Q: The target is a bacterial aminoalkylphosphonate N-acetyltransferase.

Target sequence: MTSPFARIEPYDRSRHAEGPWQVVAAVFDEYGFPFAAFDYDADLREPEQWYPPDRGGMAVAVDGAGDVVGCVAVEGNPGGVFELHRLYVLARARRRGIGEALVRWAVARARELGGVALVAYSDIAFTDAHRLYERLGFRRFRFRYAPDPWRSREWGFRLDLASAQSQAAPPTAIACEAKSGSRSAK

Starting nanobody, numbered sequentially: EVQLVESGGGVVQPGGSLRLSCAASGFTFSKYVMEWVRQAPGKGPEWVSSILAKDGETLYADSVKGRFTISRDNSKNTLYLQMNSLRPEDTALYYCARGTTPDPDDPDANEDYSSQGTLVTVSS

In silico complex, binder last:
């Protein structure tokens, strides 16, 4: 479902251009993090390469003026565990249901691609994001140091996607981490 | 190779206590965050507690805070979970896990490992 304050739609370069990059940069600036200093923007510059449709995607929230005010990405392998990335909403657009609509889009996308679970990582300080995930049925399943230069302390949240196979066994050792870099939700 | 072997599960009545142990080998134990995770019947994994490598800081899920205590003995490469005042909702498969500790000189430091788990049943 969309928020009454913004339409959630798949990212399209011709329509949204650098919108996701601008959202993340503004949020990082708000929190005092040096976004550009650590080359964290490759997936925001080339979302089609990092989040291809057959393994995920990116969505944006677009307000009534046509501005991109939020984003989310998801990626994984069909039949496996998907990961939510880049959940950010501009300060002026928060608390209007946009974050929830973006997460619901990511859940629906992962389910559509045959995912058995969706995981999200969030800095332990971001309690609003934690409450959102928990409200939507995610449960904390681990702690980690993020693979970023700051070694951010993060909670891992997991939502089991409703398929008959999702109740089989406890998690085994996680497959190779791949060099995706930390793109944790705000 | 990395091995995590847990023990100490069993059946107890509500209000009882159990102590879980997790013996670690194949890596420098003191370097890593260690955790306990549980999985109740029909549910996904739920984080219980972590003990950080630096400073030995401990973290607990709200549902167990005040009742469970995580600790480690680096000289014995062993992680512990003391579980007191157990409740029926604590019934689960409990397993220990080694968290990642990013290290560019050691690719294995970026891999997760977990044990197979030990069953704790809290029932009258």
């Amino acid at each position: 479902m969309t928020s009454p304050f913004a339409r959630i739609e798949p990212y399209d370069r011709s329509r949204h251009a650098e919108g996701p990059w601008q959202v993340v940069a503004a949020v990082f600036d708000e929190y005092g993090f040096p976004f550009a200093a650590f080359d964290y923007d490759a997936d925001l510059r080339e979302p089609e390469q990092w989040y291809p449709p057959d393994r995920g995607g990116m969505a944006v929230a677009v307000d009534g003026a046509g501005d991109v005010v939020g984003c989310v990405a998801v990626e994984g392998n069909p039949g496996g565990v998907f990961e939510l990335h880049r959940l950010y909403v501009l300060a002026r657009a928060r608390r209007r249901g946009i974050g929830e609509a973006l997460v619901r889009w990511a859940v629906a996308r992962a389910r559509e691609l045959g995912g058995v679970a969706l995981v999200a990582y969030s800095d332990i300080a971001f309690t609003d994001a934690h409450r959102l995930y928990e409200r939507l049925g995610f449960r904390r399943f681990r702690f980690r140091y993020a693979p970023d230069p700051w070694r951010s302390r993060e909670w891992g949240f997991r939502l089991d996607l409703a398929s008959a196979q999702s109740q089989a066994a406890p998690p085994t050792a996680i497959a190779c981490e791949a060099k995706s870099g930390s793109r944790s939700a705000k | 190779e990395v091995q995590l072997v847990e023990s100490g599960g069993g059946v107890v009545q509500p209000g009882g206590s159990l102590r879980l142990s997790c013996a670690a080998s194949g890596f420098t134990f003191s370097k890593y965050v260690m955790e306990w995770v549980r999985q109740a019947p029909g549910k996904g994994p739920e984080w219980v507690s972590s003990i950080l490598a630096k400073d030995g800081e401990t973290l607990y899920a709200d549902s167990v805070k005040g009742r469970f205590t995580i600790s480690r003995d680096n000289s014995k490469n062993t992680l512990y979970l003391q579980m007191n005042s157990l409740r029926p909702e604590d019934t689960a498969l409990y397993y220990c896990a080694r968290g990642t500790t990013p290290d560019p000189d050691d690719p294995d430091a970026n891999e997760d490992y977990s044990s197979q788990g030990t069953l704790v049943t809290v029932s009258s």

A: All structures and binding effects here are predictions, so experiments might show otherwise.

Q: The binder's Ala53 has no steady target contact. Is proline in its place expected to keep, gain or lose binding?

A: It is likely to keep it, so the starting design remains the reference for comparison. Pro53 only grazes target Tyr145, perhaps too lightly to matter.

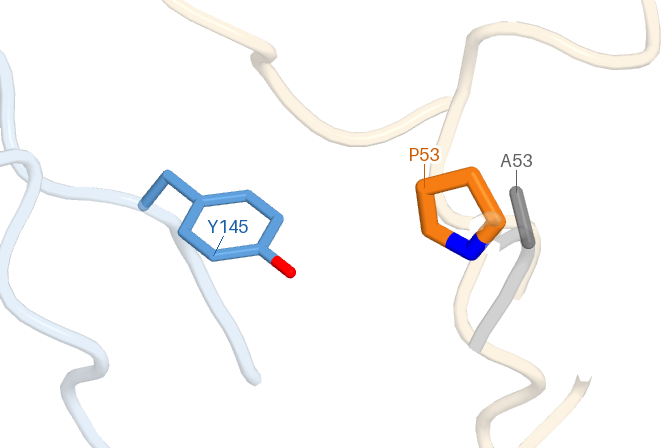
Proline (orange) in place of Ala53 (gray), with target Tyr145 in blue. Each close-up shows one of several predicted models, with close polar atoms joined by dashes; the text counts only contacts that most of the models share.

Q: Binder Asp112 forms a salt bridge with target Arg142. What happens with tyrosine in its place?

A: Binding probably improves, and this design becomes the reference. The binder shifts, and Tyr112 rests against Arg142. An aromatic ring may suit arginine's broad, flat end better here than an acid does.

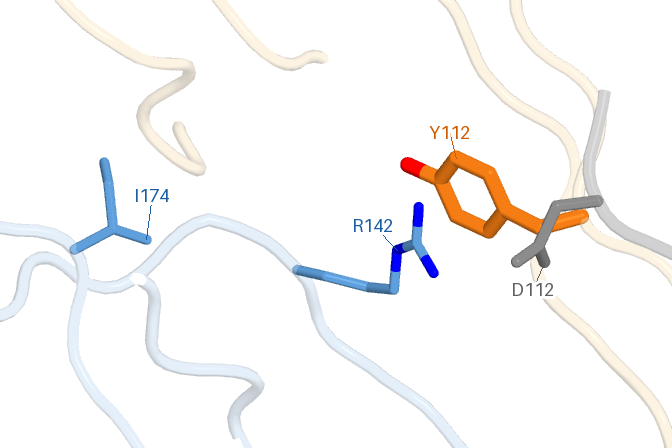
Tyrosine in place of Asp112, with target Arg142 and Ile174.

Q: Binder Glu35 hydrogen-bonds to the backbone of target Phe143, while binder Leu59 lies against Phe143 and Trp155. Could serine in place of Glu35, plus phenylalanine in place of Leu59, weaken the interaction?

A: Yes, it likely weakens greatly, and no reliable bound arrangement emerges. Serine may be too short or phenylalanine too bulky, but their effects cannot be separated.

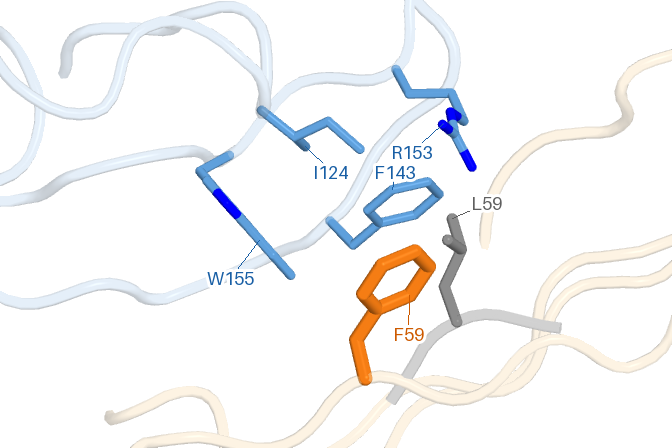
Phenylalanine in place of Leu59, with target Ile124, Phe143, Arg153 and Trp155.

Q: Binder Glu57 makes a salt bridge with target Arg153. Should arginine in its place keep, gain or lose binding?

A: It is likely to lose a great deal. The binder's placement becomes uncertain, plausibly because two positive charges replace an attractive pair.

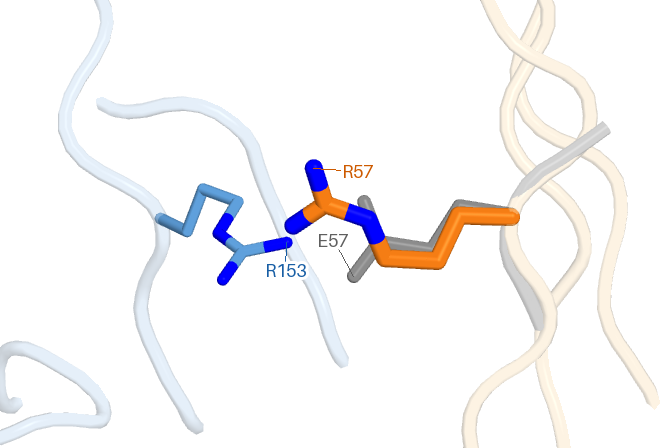
Arginine in place of Glu57, overlaid on the reference pose, with target Arg153.

Q: What happens with isoleucine alone in place of Glu35, the partner of target Phe143's backbone?

A: Binding probably deteriorates sharply, with no dependable pose. Isoleucine's side chain cannot hydrogen-bond, which suggests, as the serine-containing design does, that this position needs a long polar group.

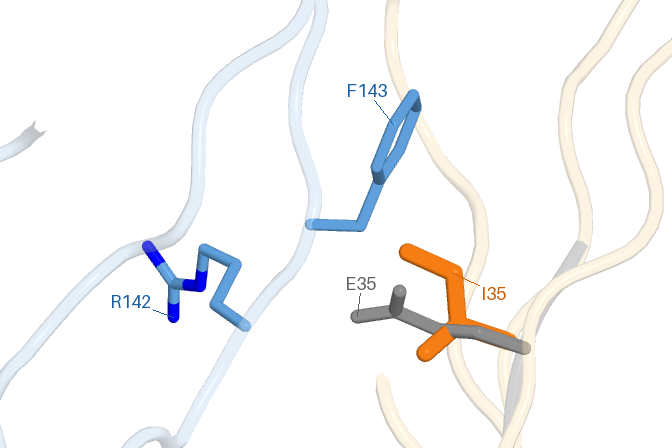
Isoleucine in place of Glu35, overlaid on the reference pose, with target Arg142 and Phe143.

Q: Neither Ala53 nor Gly56 of the binder steadily touches the target. Could proline in place of Ala53, with aspartate in place of Gly56, weaken the interaction?

A: Unlikely; it should strengthen it, and both edits join Tyr112 in the reference. The pose shifts and Pro53 settles against target Tyr145, while Asp56 makes no lasting contact. Aspartate might reshape the loop, but proline alone appears only in a design without Tyr112, so neither edit can take the credit.

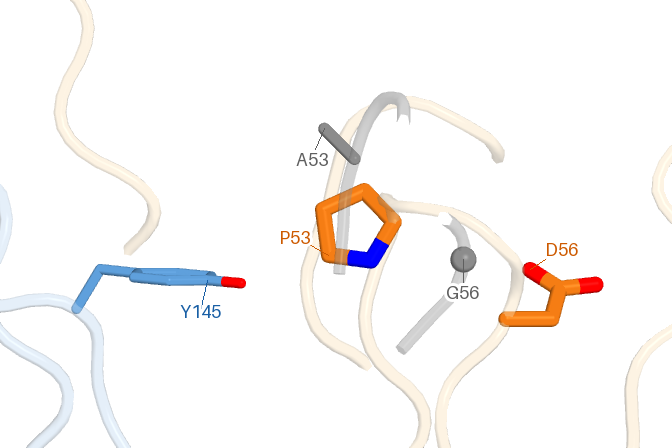
Proline in place of Ala53 and aspartate in place of Gly56, with target Tyr145.

Q: Binder Ser50 just brushes target Phe143. Is proline in its place expected to keep, gain or lose binding?

A: A large loss is likely, and no convincing complex forms. Proline removes a backbone hydrogen-bond donor and may distort this strand of the nanobody.

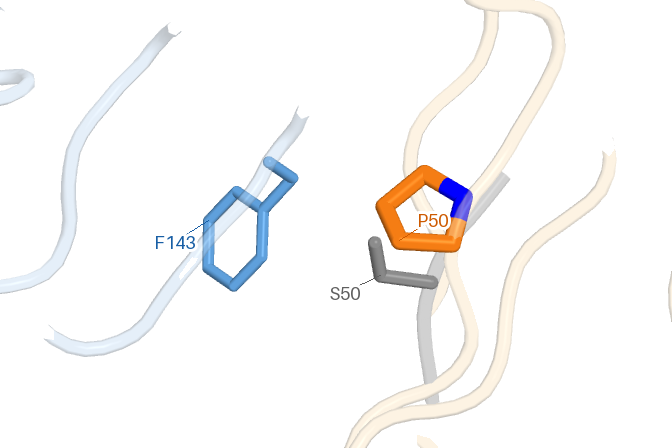
Proline in place of Ser50, with target Phe143.

Q: Binder Thr100 lightly touches target Arg144 and Tyr145, and binder Tyr112 rests on Arg142. What happens with alanine in place of Thr100 and phenylalanine in place of Tyr112?

A: Binding probably deteriorates. In a shifted pose, Ala100 sits against Arg144 and Tyr145, and Phe112 against target Arg142 and Cys176. Binder Thr101 gains a backbone hydrogen bond to target Arg151, while binder Pro102 leaves target Pro147. These mixed changes do not explain the decline.

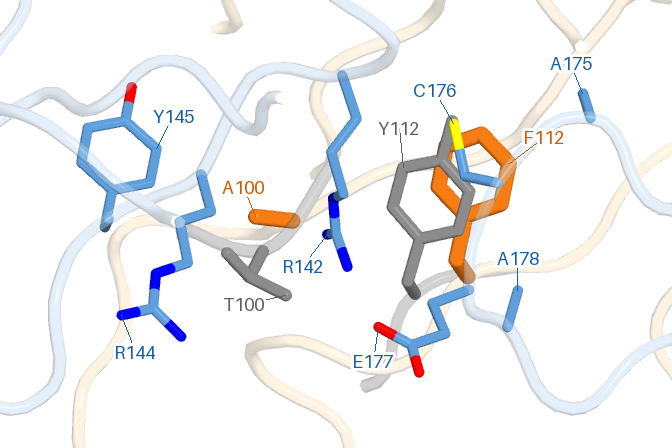
Alanine in place of Thr100 and phenylalanine in place of Tyr112, with target Arg142, Arg144, Tyr145 and Cys176.

Q: Could phenylalanine alone in place of Tyr112, beside target Arg142, weaken the interaction?

A: Yes, it likely weakens it. The binder moves and Phe112 has no stable contact. Binder Glu111 gains a salt bridge with Arg142 and Thr100 bonds to target Tyr145's backbone, but binder Pro45 and Pro102 leave target Phe141 and Pro147, respectively. Tyrosine's hydroxyl may help position the ring.

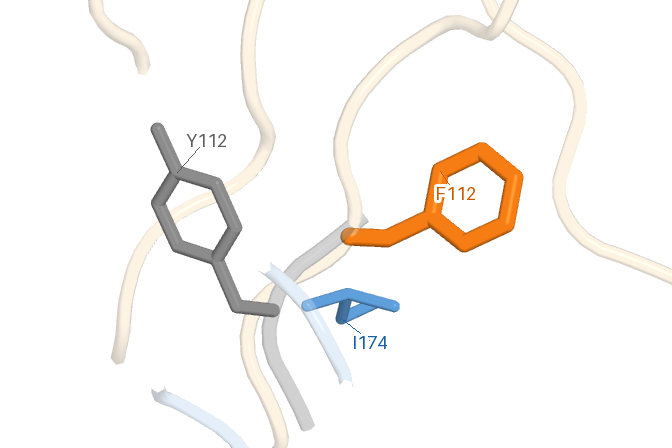
Phenylalanine in place of Tyr112, with target Ile174 and the reference overlaid on the new pose.

Q: Binder Leu59 nestles against target Phe143 and Trp155. Should aspartate in its place keep, gain or lose binding?

A: It is likely to lose heavily. Asp59 only skims Trp155. As the pose shifts, binder Trp47 leaves target Arg142 and binder Leu52 leaves Phe143, although Thr100 gains a bond to target Tyr145's backbone. A short, charged group presumably suits this aromatic patch poorly.

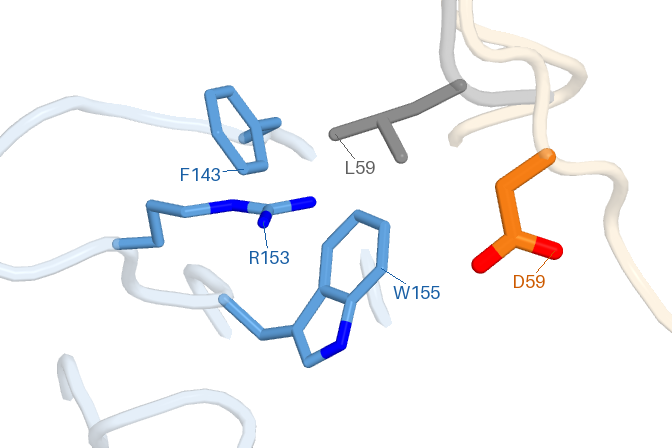
Aspartate in place of Leu59, with target Phe143, Arg153 and Trp155.

Q: Binder Pro102 contacts target Tyr145 and Pro147, and its backbone hydrogen-bonds to Arg151. What happens with phenylalanine in its place?

A: Binding probably improves, and Phe102 enters the reference. It keeps only the Tyr145 contact, but the shifted binder gains hydrogen bonds: its Gly44 and Thr101 backbones reach target Arg139 and Arg151, respectively, and Thr100 reaches Tyr145's backbone. Removing the rigid proline may let the loop settle better.

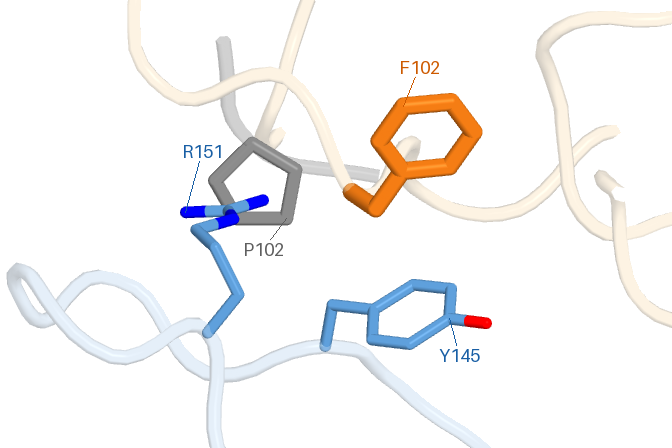
Phenylalanine in place of Pro102, with target Tyr145 and Arg151 and the previous reference overlaid on the new pose.

Q: Binder Leu52 leans on target Phe143. Could asparagine in its place weaken the interaction?

A: Yes, it likely weakens it severely. Asn52 still meets Phe143, so contacts alone do not explain this. Burying a polar amide where leucine sat may be costly.

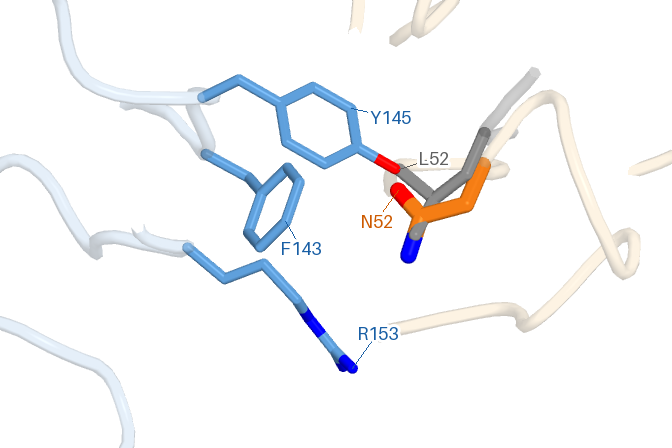
Asparagine in place of Leu52, with target Phe143, Tyr145 and Arg153.

Q: Binder Ser50 grazes target Phe143, and binder Tyr113 has no steady contact. With threonine in place of Ser50 and arginine in place of Tyr113, is binding expected to hold, rise or fall?

A: It is likely to fall. Thr50 presses on Phe143, while Arg113 finds no consistent partner. Crowding or the added positive charge could be responsible, but the contacts do not settle it.

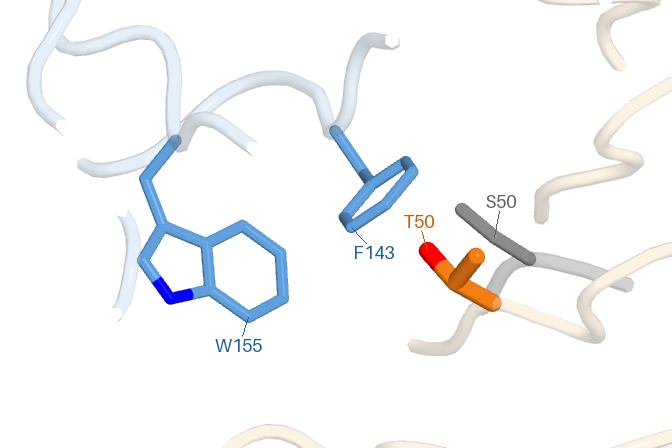
Threonine in place of Ser50, with target Phe143 and Trp155.

Q: What happens with isoleucine in place of the binder's Phe102, which lies against target Tyr145?

A: Binding probably stays level, and the reference keeps Phe102. Ile102 contacts target Tyr145 and Arg151, suggesting that a sizeable hydrophobic side chain serves here without being aromatic.

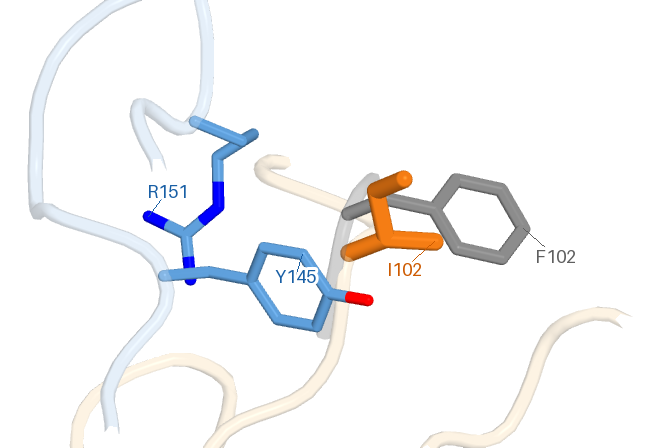
Isoleucine in place of Phe102, with target Tyr145 and Arg151.

Q: Binder Leu59 contacts target Phe143 and Trp155, while binder Tyr112 rests on Arg142 and now hydrogen-bonds to Phe143's backbone. Could threonine in place of Leu59, with phenylalanine in place of Tyr112, weaken the interaction?

A: Yes, it likely weakens it greatly, leaving no trustworthy pose. Threonine offers less hydrophobic surface and phenylalanine lacks the hydroxyl, so both may contribute.

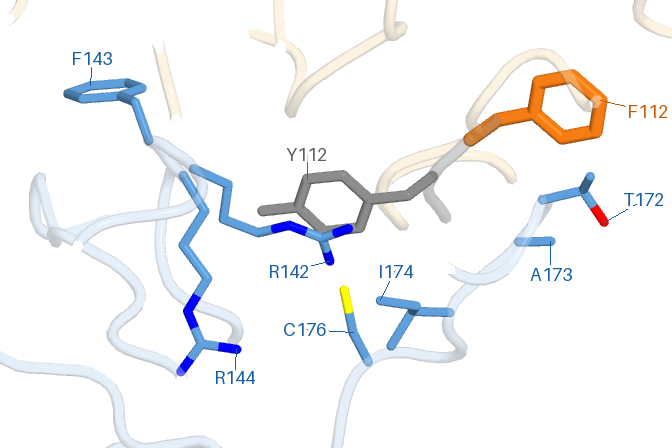
Phenylalanine in place of Tyr112, overlaid on the reference pose, with target residues including Arg142, Phe143 and Arg144.

Q: Which design comes out best overall?

A: The one with proline in place of Ala53, aspartate in place of Gly56, phenylalanine in place of Pro102 and tyrosine in place of Asp112. It is predicted to bind far better than the start, through a confidently modelled interface.

Its sequence: EVQLVESGGGVVQPGGSLRLSCAASGFTFSKYVMEWVRQAPGKGPEWVSSILPKDDETLYADSVKGRFTISRDNSKNTLYLQMNSLRPEDTALYYCARGTTFDPDDPDANEYYSSQGTLVTVSS

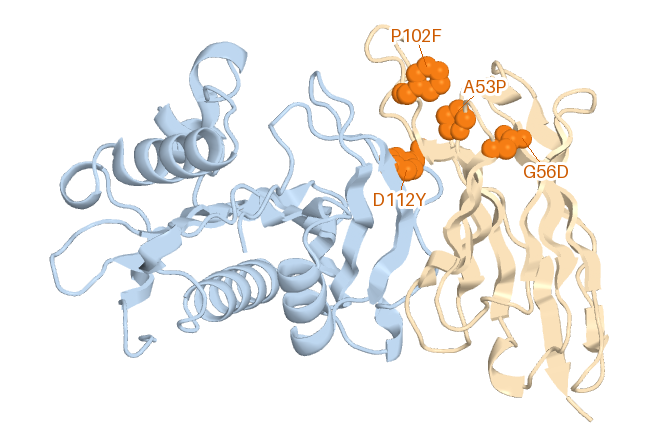
The final complex, with the target pale blue, the binder pale orange and side chains that differ from the start as orange spheres.

Q: What does this target want from a binder?

A: The predictions favor hydrophobic cover for the target's aromatic residues. The binder's Val33, Leu52 and Leu59 meet Phe143, its Trp47 and Leu59 meet Trp155, and its Val33, Pro53 and Phe102 meet Tyr145, with isoleucine about as good at 102.

They also favor hydrogen bonds to the target's strand backbone, from the binder's Trp47 backbone to Arg140, from Glu35 and Tyr112 to Phe143, and from Thr100 to Tyr145. Among the target's arginines, Arg153 pairs with an acid at binder position 57, while Arg142 appears to prefer tyrosine at 112.

In the binder, the predictions argue against small polar side chains at 52 or 59, positive charge at 57, proline at 50, and giving up either Glu35 or the hydroxyl of Tyr112.